Designing an antibody Fv against an Erysipelotrichaceae single-stranded DNA-binding protein

Target protein: MNLVVLMGTLKVKPVLKESTQGNYYAEAKLEIERVGCESIKDEITITILNELAKEFVKEARENQMVAVKGMIHSDDGDYELIANKISFLS

Starting Fv: VH: EVQLVQSGAEVKKPGASVKVSCKASGYTLDDPRLYWVRQAPGQGLEWIGEIWIIVSLINFNEKFKSRATLTVDTSTSTAYLELSSLRSEDTAVYYCARISSRHYWGQGTLVTVSS VL: DIQMTQSPSSLSASVGDRVTITCKASQNIYSELAWFQQKPGKAPKGLIRSAKSLVSGVPSRFSGSGSGTDFTLTISSLQPEDFATYYCQQEYALPYTFGQGTKVEIK

The two are predicted to dock like this:
Amino acid sequence: MNLVVLMGTLKVKPVLKESTQGNYYAEAKLEIERVGCESIKDEITITILNELAKEFVKEARENQMVAVKGMIHSDDGDYELIANKISFLS
Amino acid sequence: EVQLVQSGAEVKKPGASVKVSCKASGYTLDDPRLYWVRQAPGQGLEWIGEIWIIVSLINFNEKFKSRATLTVDTSTSTAYLELSSLRSEDTAVYYCARISSRHYWGQGTLVTVSS
Amino acid sequence: DIQMTQSPSSLSASVGDRVTITCKASQNIYSELAWFQQKPGKAPKGLIRSAKSLVSGVPSRFSGSGSGTDFTLTISSLQPEDFATYYCQQEYALPYTFGQGTKVEIK
């Protein structure tokens, strides 16, 4: 099972991007307060694809809190999170 | 140790095509996101485009969209930039770069277009 | 396209000097800016990501600041190996444009 759930704050208004093949996507950075040490903030980049990206970018605002469900992929010790569901919490 | 090694310098005539290779070593190429950037002699950097395999995305600076092709051969860990209909203003050093928590750059490939 | 304008175009400084390079975006790019160093005949090297995050292995004398449209790269105590051209790049919107570069020369 490959499932990730995050809740955090958008620090950057996302931009809808269109690939050369005509597919839509967006990238967002979530700021997440570290449990047990709320003065420390982690920044997690998420990737949103296709219709979800269009809906996300249309509604998203800077400093908005969101919940994300998705999957994570490894790449040479790095990780990329692909969102499959996003809920606006504010 | 991760390295990006590019193909050697090329001399081309206007109207020809060039294919620059960028071979990755020291890692498994599972989800490459690679930039291509060029630099004309004495000039600054210009972003050409990117290829992002795991999400099947290829993007170009609109300036190059009609003439450029980006591919990756994962079996050889090699990325390619092909640029067609070359002009003298395409004379530049072409770089590949890997986008990750650390940035890796190829050594550059000089492409000279002269008549 | 988002235009990135660096200033100055070039500067001369002595070893030990504090050097400041600025980069201005033609629109709000939030913190989506990177800084690169390029020495003659060499590929660029990443210095700063996300406006202020130091790339692994980069000396702590390099720092980045700013958000929105105005960004700064600072070298707190210039070293002989810092002679290079520096570029900013926005990574907010396609195409990911670079500034025109700032050449730092050692007196």

The site spans strands and loops, including V12 to T20, Y25, E27, K29 and the acid-rich stretch from M71 to I82. Target residues have no prefix; H: and L: mark the binder's heavy and light chains, each numbered sequentially. Every structure and outcome here is computed, not measured. Each variant is compared with the reference, the best design so far.

Problem: What do L:Y92->D and L:Y96->N do in CDR-L3?

Solution: Predicted affinity is lower. L:Y92 lies against V12 and V15 and hydrogen-bonds to the K13 backbone, while L:Y96 bonds to K17. The shorter replacements lose these contacts, so either could be responsible.

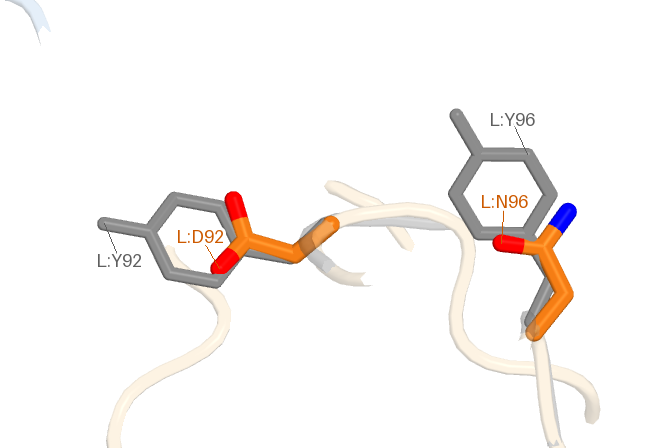
L:Y92->D and L:Y96->N, with the old binder overlaid on the new pose, old side chains gray, new ones orange and no target residue (otherwise blue) near enough to draw. In every panel, a dashed line is a polar contact in that particular model; the description keeps to bonds found in a majority of the models.

Problem: What if L:Y96->N accompanies H:R33->G in CDR-H1?

Solution: The calculation strongly disfavors the pair and cannot place the binder reliably. Glycine cannot keep the H:R33 salt bridge to E27, and the K17 hydrogen bond is probably at risk too.

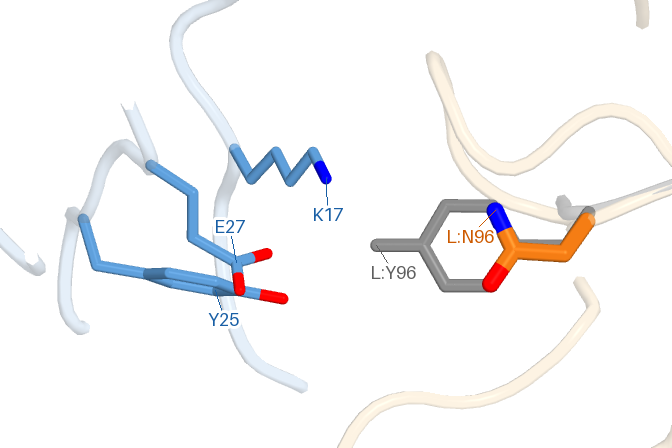
L:Y96->N, overlaid on the earlier pose, with K17, Y25 and E27.

Problem: How do H:Y27->L in CDR-H1 and H:L57->W in CDR-H2 fare?

Solution: This is a poorer predicted binder. In the reference, H:Y27 touches D76, and H:L57 touches S19 and Y25. Tryptophan may be too bulky, but the variant's pose is uncertain and neither substitution is isolated.

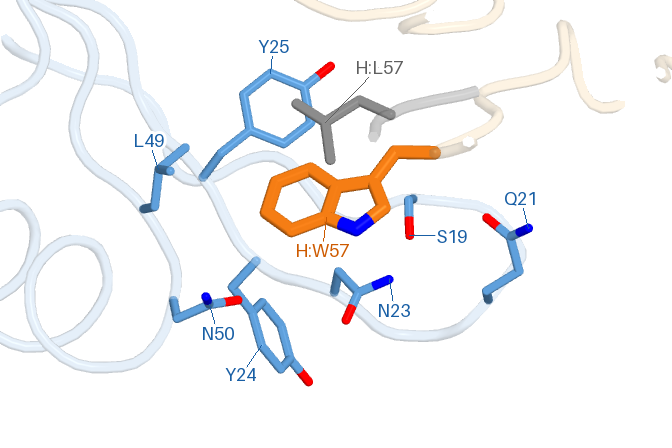
H:L57->W among S19, Q21, Y25 and L49.

Problem: Does H:Y104->L in CDR-H3 matter?

Solution: Predicted affinity hardly moves, and the reference stays. Tyrosine only grazes D76 and leucine makes no lasting contact, suggesting a peripheral position.

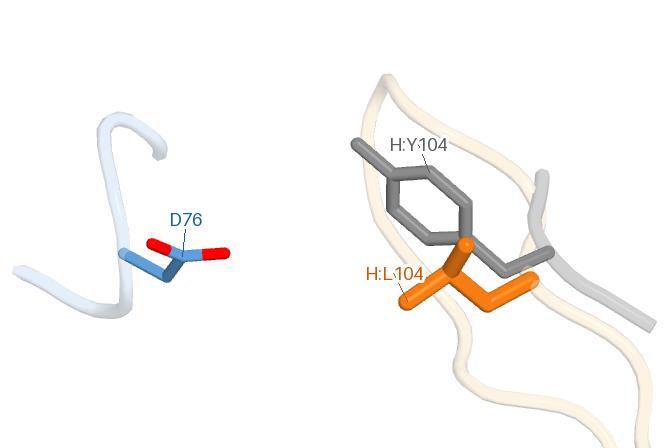
H:Y104->L near D76.

Problem: What does H:I54->V do in CDR-H2?

Solution: The calculation finds little difference, so isoleucine stays. The smaller valine nearly loses touch with H73, perhaps offset by new salt bridges from H:R98 and H:R102 to D76.

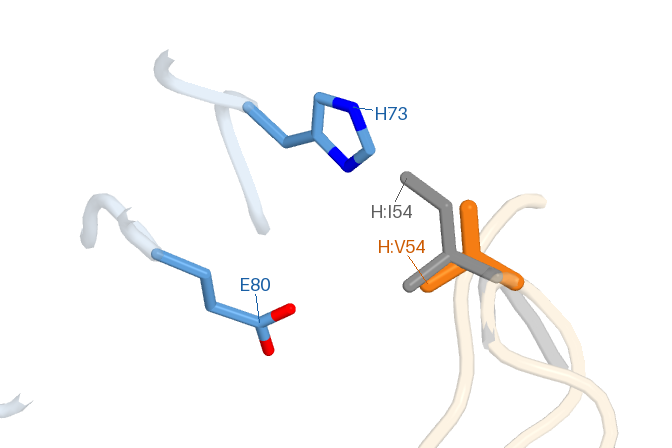
H:I54->V beside H73 and E80.

Problem: What about L:Y92->D alone?

Solution: It is expected to hurt. No dependable pose emerges, but a small, charged aspartate seems a poor replacement for a ring covering nonpolar V12 and V15.

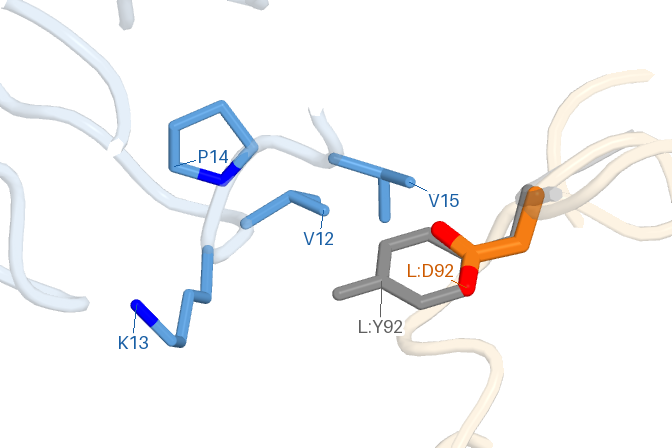
L:Y92->D, overlaid on the earlier pose, with V12, K13, P14 and V15.

Problem: What follows from H:V55->L in CDR-H2 with L:E91->S in CDR-L3?

Solution: Predicted binding is about level, and neither is kept. Leucine reaches I82 as well as L49, while L:E32 loses contact with V12. Both glutamate and serine at L:91 merely brush K17.

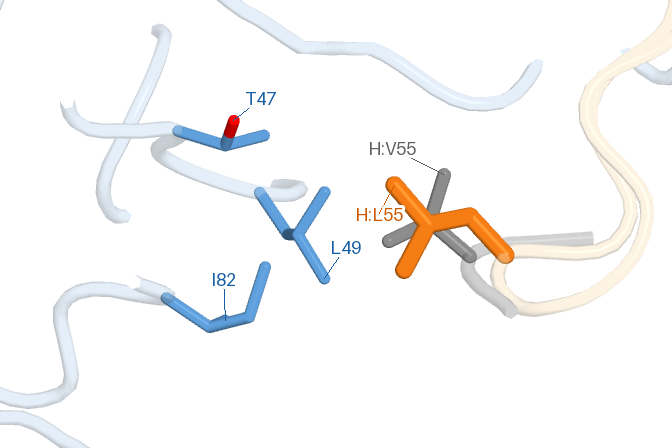
H:V55->L with T47, L49 and I82.

Problem: How does H:I54->F compare?

Solution: Predicted affinity is higher, and this variant becomes the reference. Phenylalanine keeps the H73 contact and extends to I82, while H:D31 gains packing and a hydrogen bond with H73. The larger ring plausibly covers this patch more fully than isoleucine or valine.

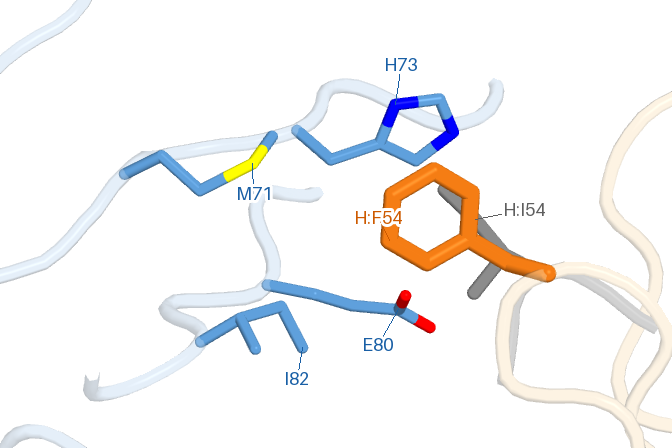
H:I54->F with M71, H73, E80 and I82.

Problem: What happens with H:W52->E in CDR-H2?

Solution: Predicted affinity falls sharply. Tryptophan rests against Y25, E27, T47 and E80. The variant has no trustworthy pose, but glutamate would give up that packing and probably repel the two acids.

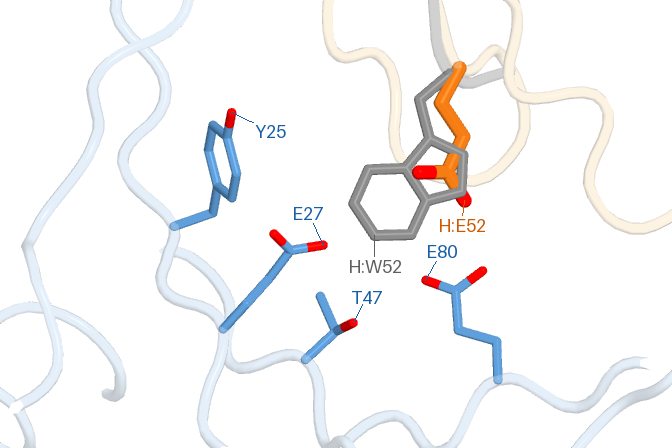
H:W52->E with Y25, E27, T47 and E80.

Problem: What do H:R98->Q in CDR-H3 and L:Y96->R do together?

Solution: They make a much poorer predicted binder, whose placement is unresolved. Glutamine cannot retain the salt bridges to D75 and D76, and arginine may repel K17 where tyrosine hydrogen-bonds to it. Their separate costs are unknown.

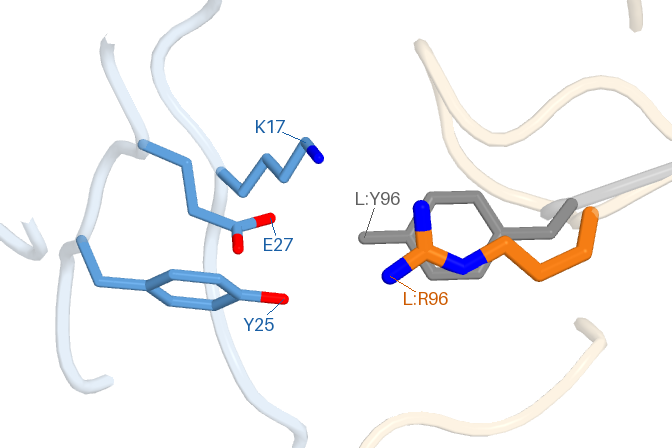
L:Y96->R with K17, Y25 and E27.

Problem: What happens with H:W52->R?

Solution: The calculation favors it, and it joins H:F54 in the reference. Arginine trades tryptophan's packing for salt bridges to E27 and E80 and a hydrogen bond to T47. Taken with the glutamate variant, this suggests that complementary charge matters here.

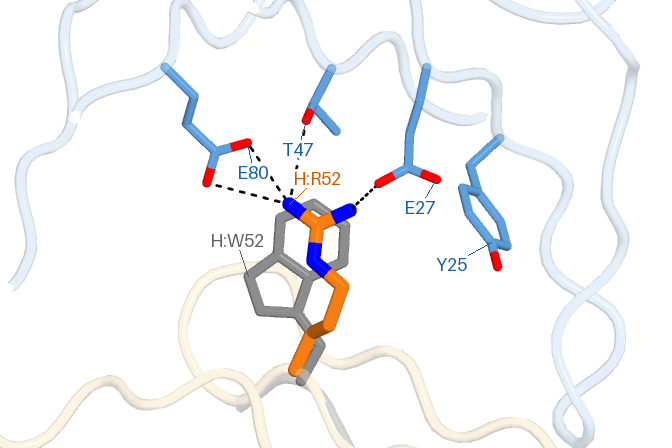
H:W52->R with Y25, E27, T47 and E80.

Problem: How does H:I58->T in CDR-H2 fare?

Solution: Predicted affinity drops. Threonine keeps the backbone pairing with T20 and adds side-chain hydrogen bonds to T20 and Q21. However, Q21 loses isoleucine's packing and its bonds to the binder's backbone at H:56 and H:58, and the new bonds apparently fail to compensate.

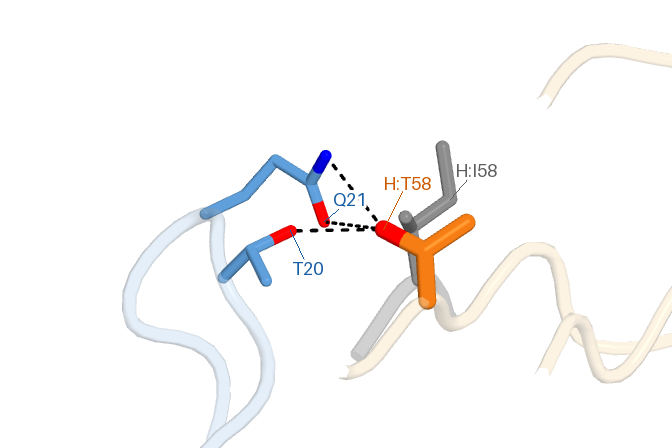
H:I58->T beside T20 and Q21.

Problem: What is the effect of H:R33->F?

Solution: It is expected to hurt badly. The E27 salt bridge disappears, and phenylalanine finds no stable partner. This arginine appears important even with H:R52 also engaging E27.

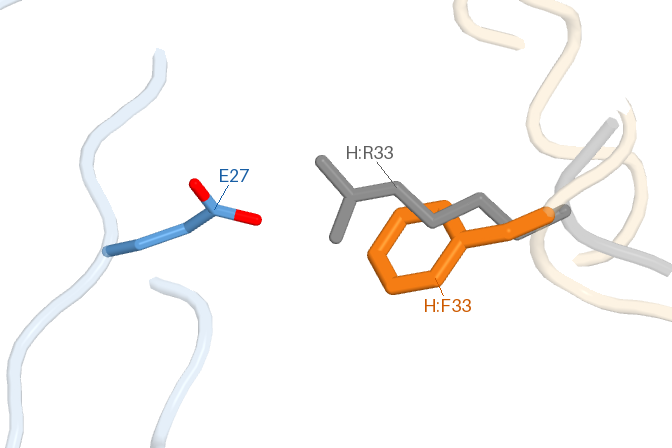
H:R33->F near E27.

Problem: What about H:P32->A in CDR-H1 with L:A93->D in CDR-L3?

Solution: Predicted affinity is much higher, and both enter the reference. Aspartate touches V15, where alanine has no consistent contact, while H:32 only skims D75 either way. Elsewhere, H:D31 settles against D75, H:S100 meets D76, and H:N59 exchanges packing on S19 and Y25 for a bond to the E18 backbone. Removing proline might let the loop adjust, but the contacts do not explain so large a gain, and neither substitution can claim it alone.

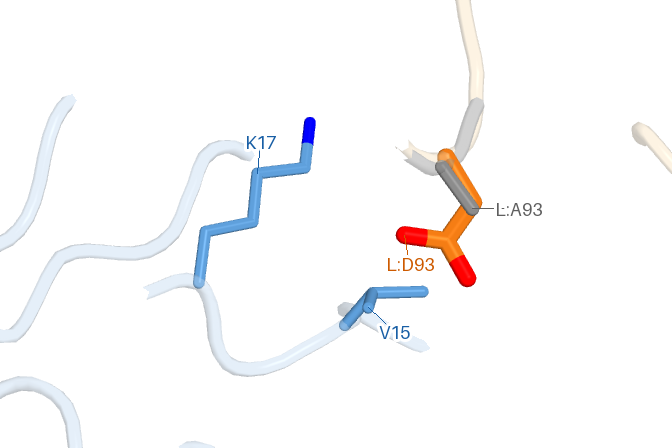
L:A93->D with V15 and K17.

Problem: What do H:S101->L and H:R102->N do in CDR-H3?

Solution: The pair is roughly neutral in the calculation and is not adopted. Leucine still touches G77 but loses serine's hydrogen bonds, and asparagine replaces a D76 salt bridge with a hydrogen bond. This part of the loop seems tolerant.

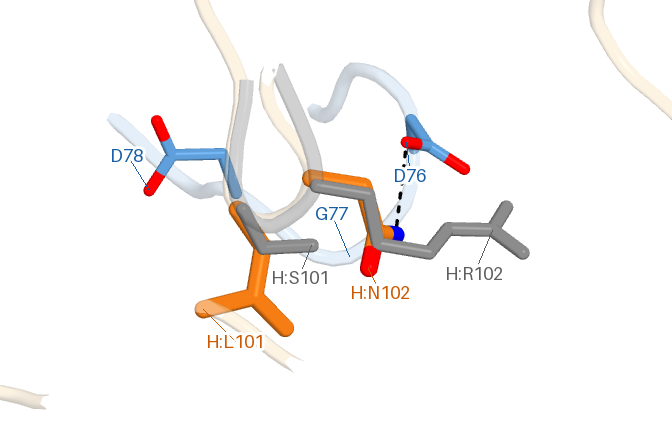
H:S101->L and H:R102->N with D76, G77 and D78.

Problem: How does the framework substitution L:R49->H fare with L:Y92->T?

Solution: Predicted binding is far weaker. Histidine loses the salt bridge to D78. Threonine retains a bond from its backbone to K17 but gives up V12, V15 and K13. Both losses may contribute.

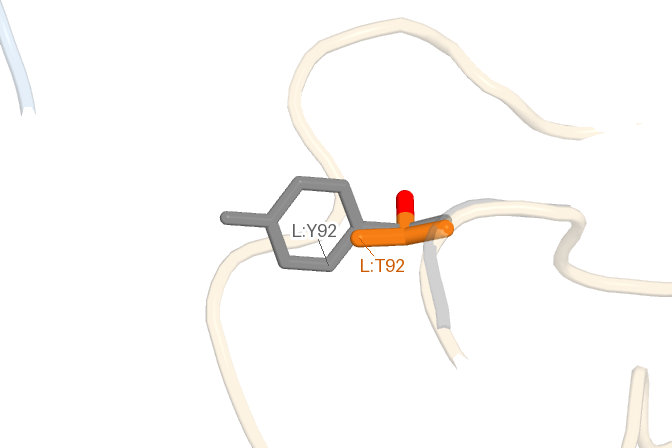
L:Y92->T, with the old binder overlaid on the new pose and no target residue near enough to draw.

Problem: What does H:L57->I do?

Solution: Predicted affinity is essentially unchanged, so leucine remains. The two similarly sized nonpolar side chains both sit against Y25.

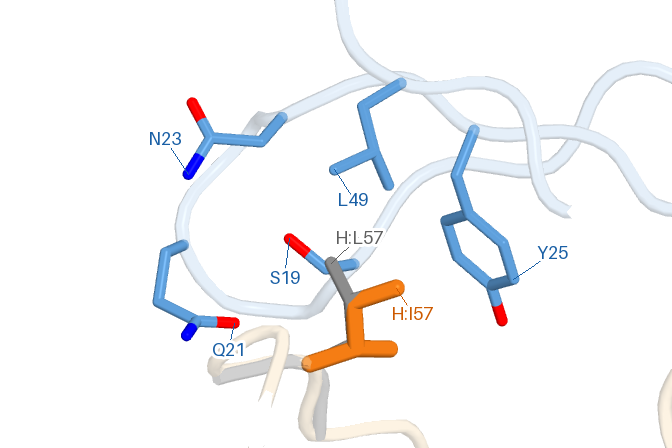
H:L57->I among S19, Q21, N23, Y25 and L49.

The best design carries H:P32->A, H:W52->R, H:I54->F and L:A93->D. It is a far better predicted binder than the start, with a confidently modelled interface.

Final Fv: VH: EVQLVQSGAEVKKPGASVKVSCKASGYTLDDARLYWVRQAPGQGLEWIGEIRIFVSLINFNEKFKSRATLTVDTSTSTAYLELSSLRSEDTAVYYCARISSRHYWGQGTLVTVSS VL: DIQMTQSPSSLSASVGDRVTITCKASQNIYSELAWFQQKPGKAPKGLIRSAKSLVSGVPSRFSGSGSGTDFTLTISSLQPEDFATYYCQQEYDLPYTFGQGTKVEIK

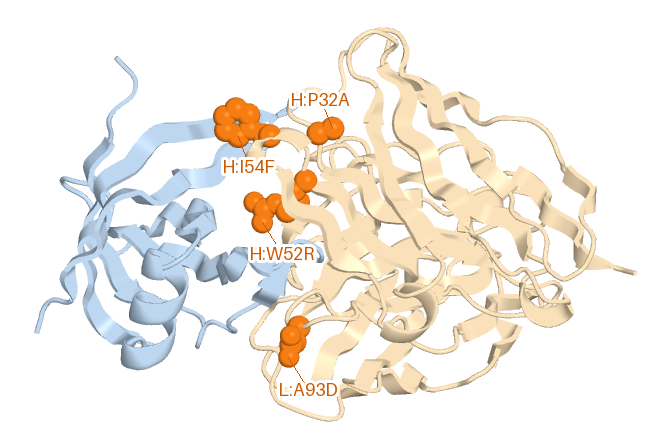
The final complex, with the target pale blue, the binder pale orange and side chains changed from the start as orange spheres.

The predictions favor positive charge facing this target's acids: H:R33 at E27, and H:R52 at E27 and E80. H:R98 at D75 and L:R49 at D78 fit that pattern, though their evidence comes only from paired substitutions, as does that for L:Y96 at K17. They also favor aromatic rings, with H:F54 over M71, H73 and I82 and L:Y92 over V12 and V15. Isoleucine is preferred to threonine at H:58, whose backbone pairs with T20, and H:A32 and L:D93 are favored together.

For predicted affinity, avoid an acid at H:52, replacing the arginine at H:33, or a small polar residue at L:92. A medium-sized nonpolar side chain is the safer choice at H:57, while H:55, H:101, H:102, H:104 and L:91 appear to leave room for variation.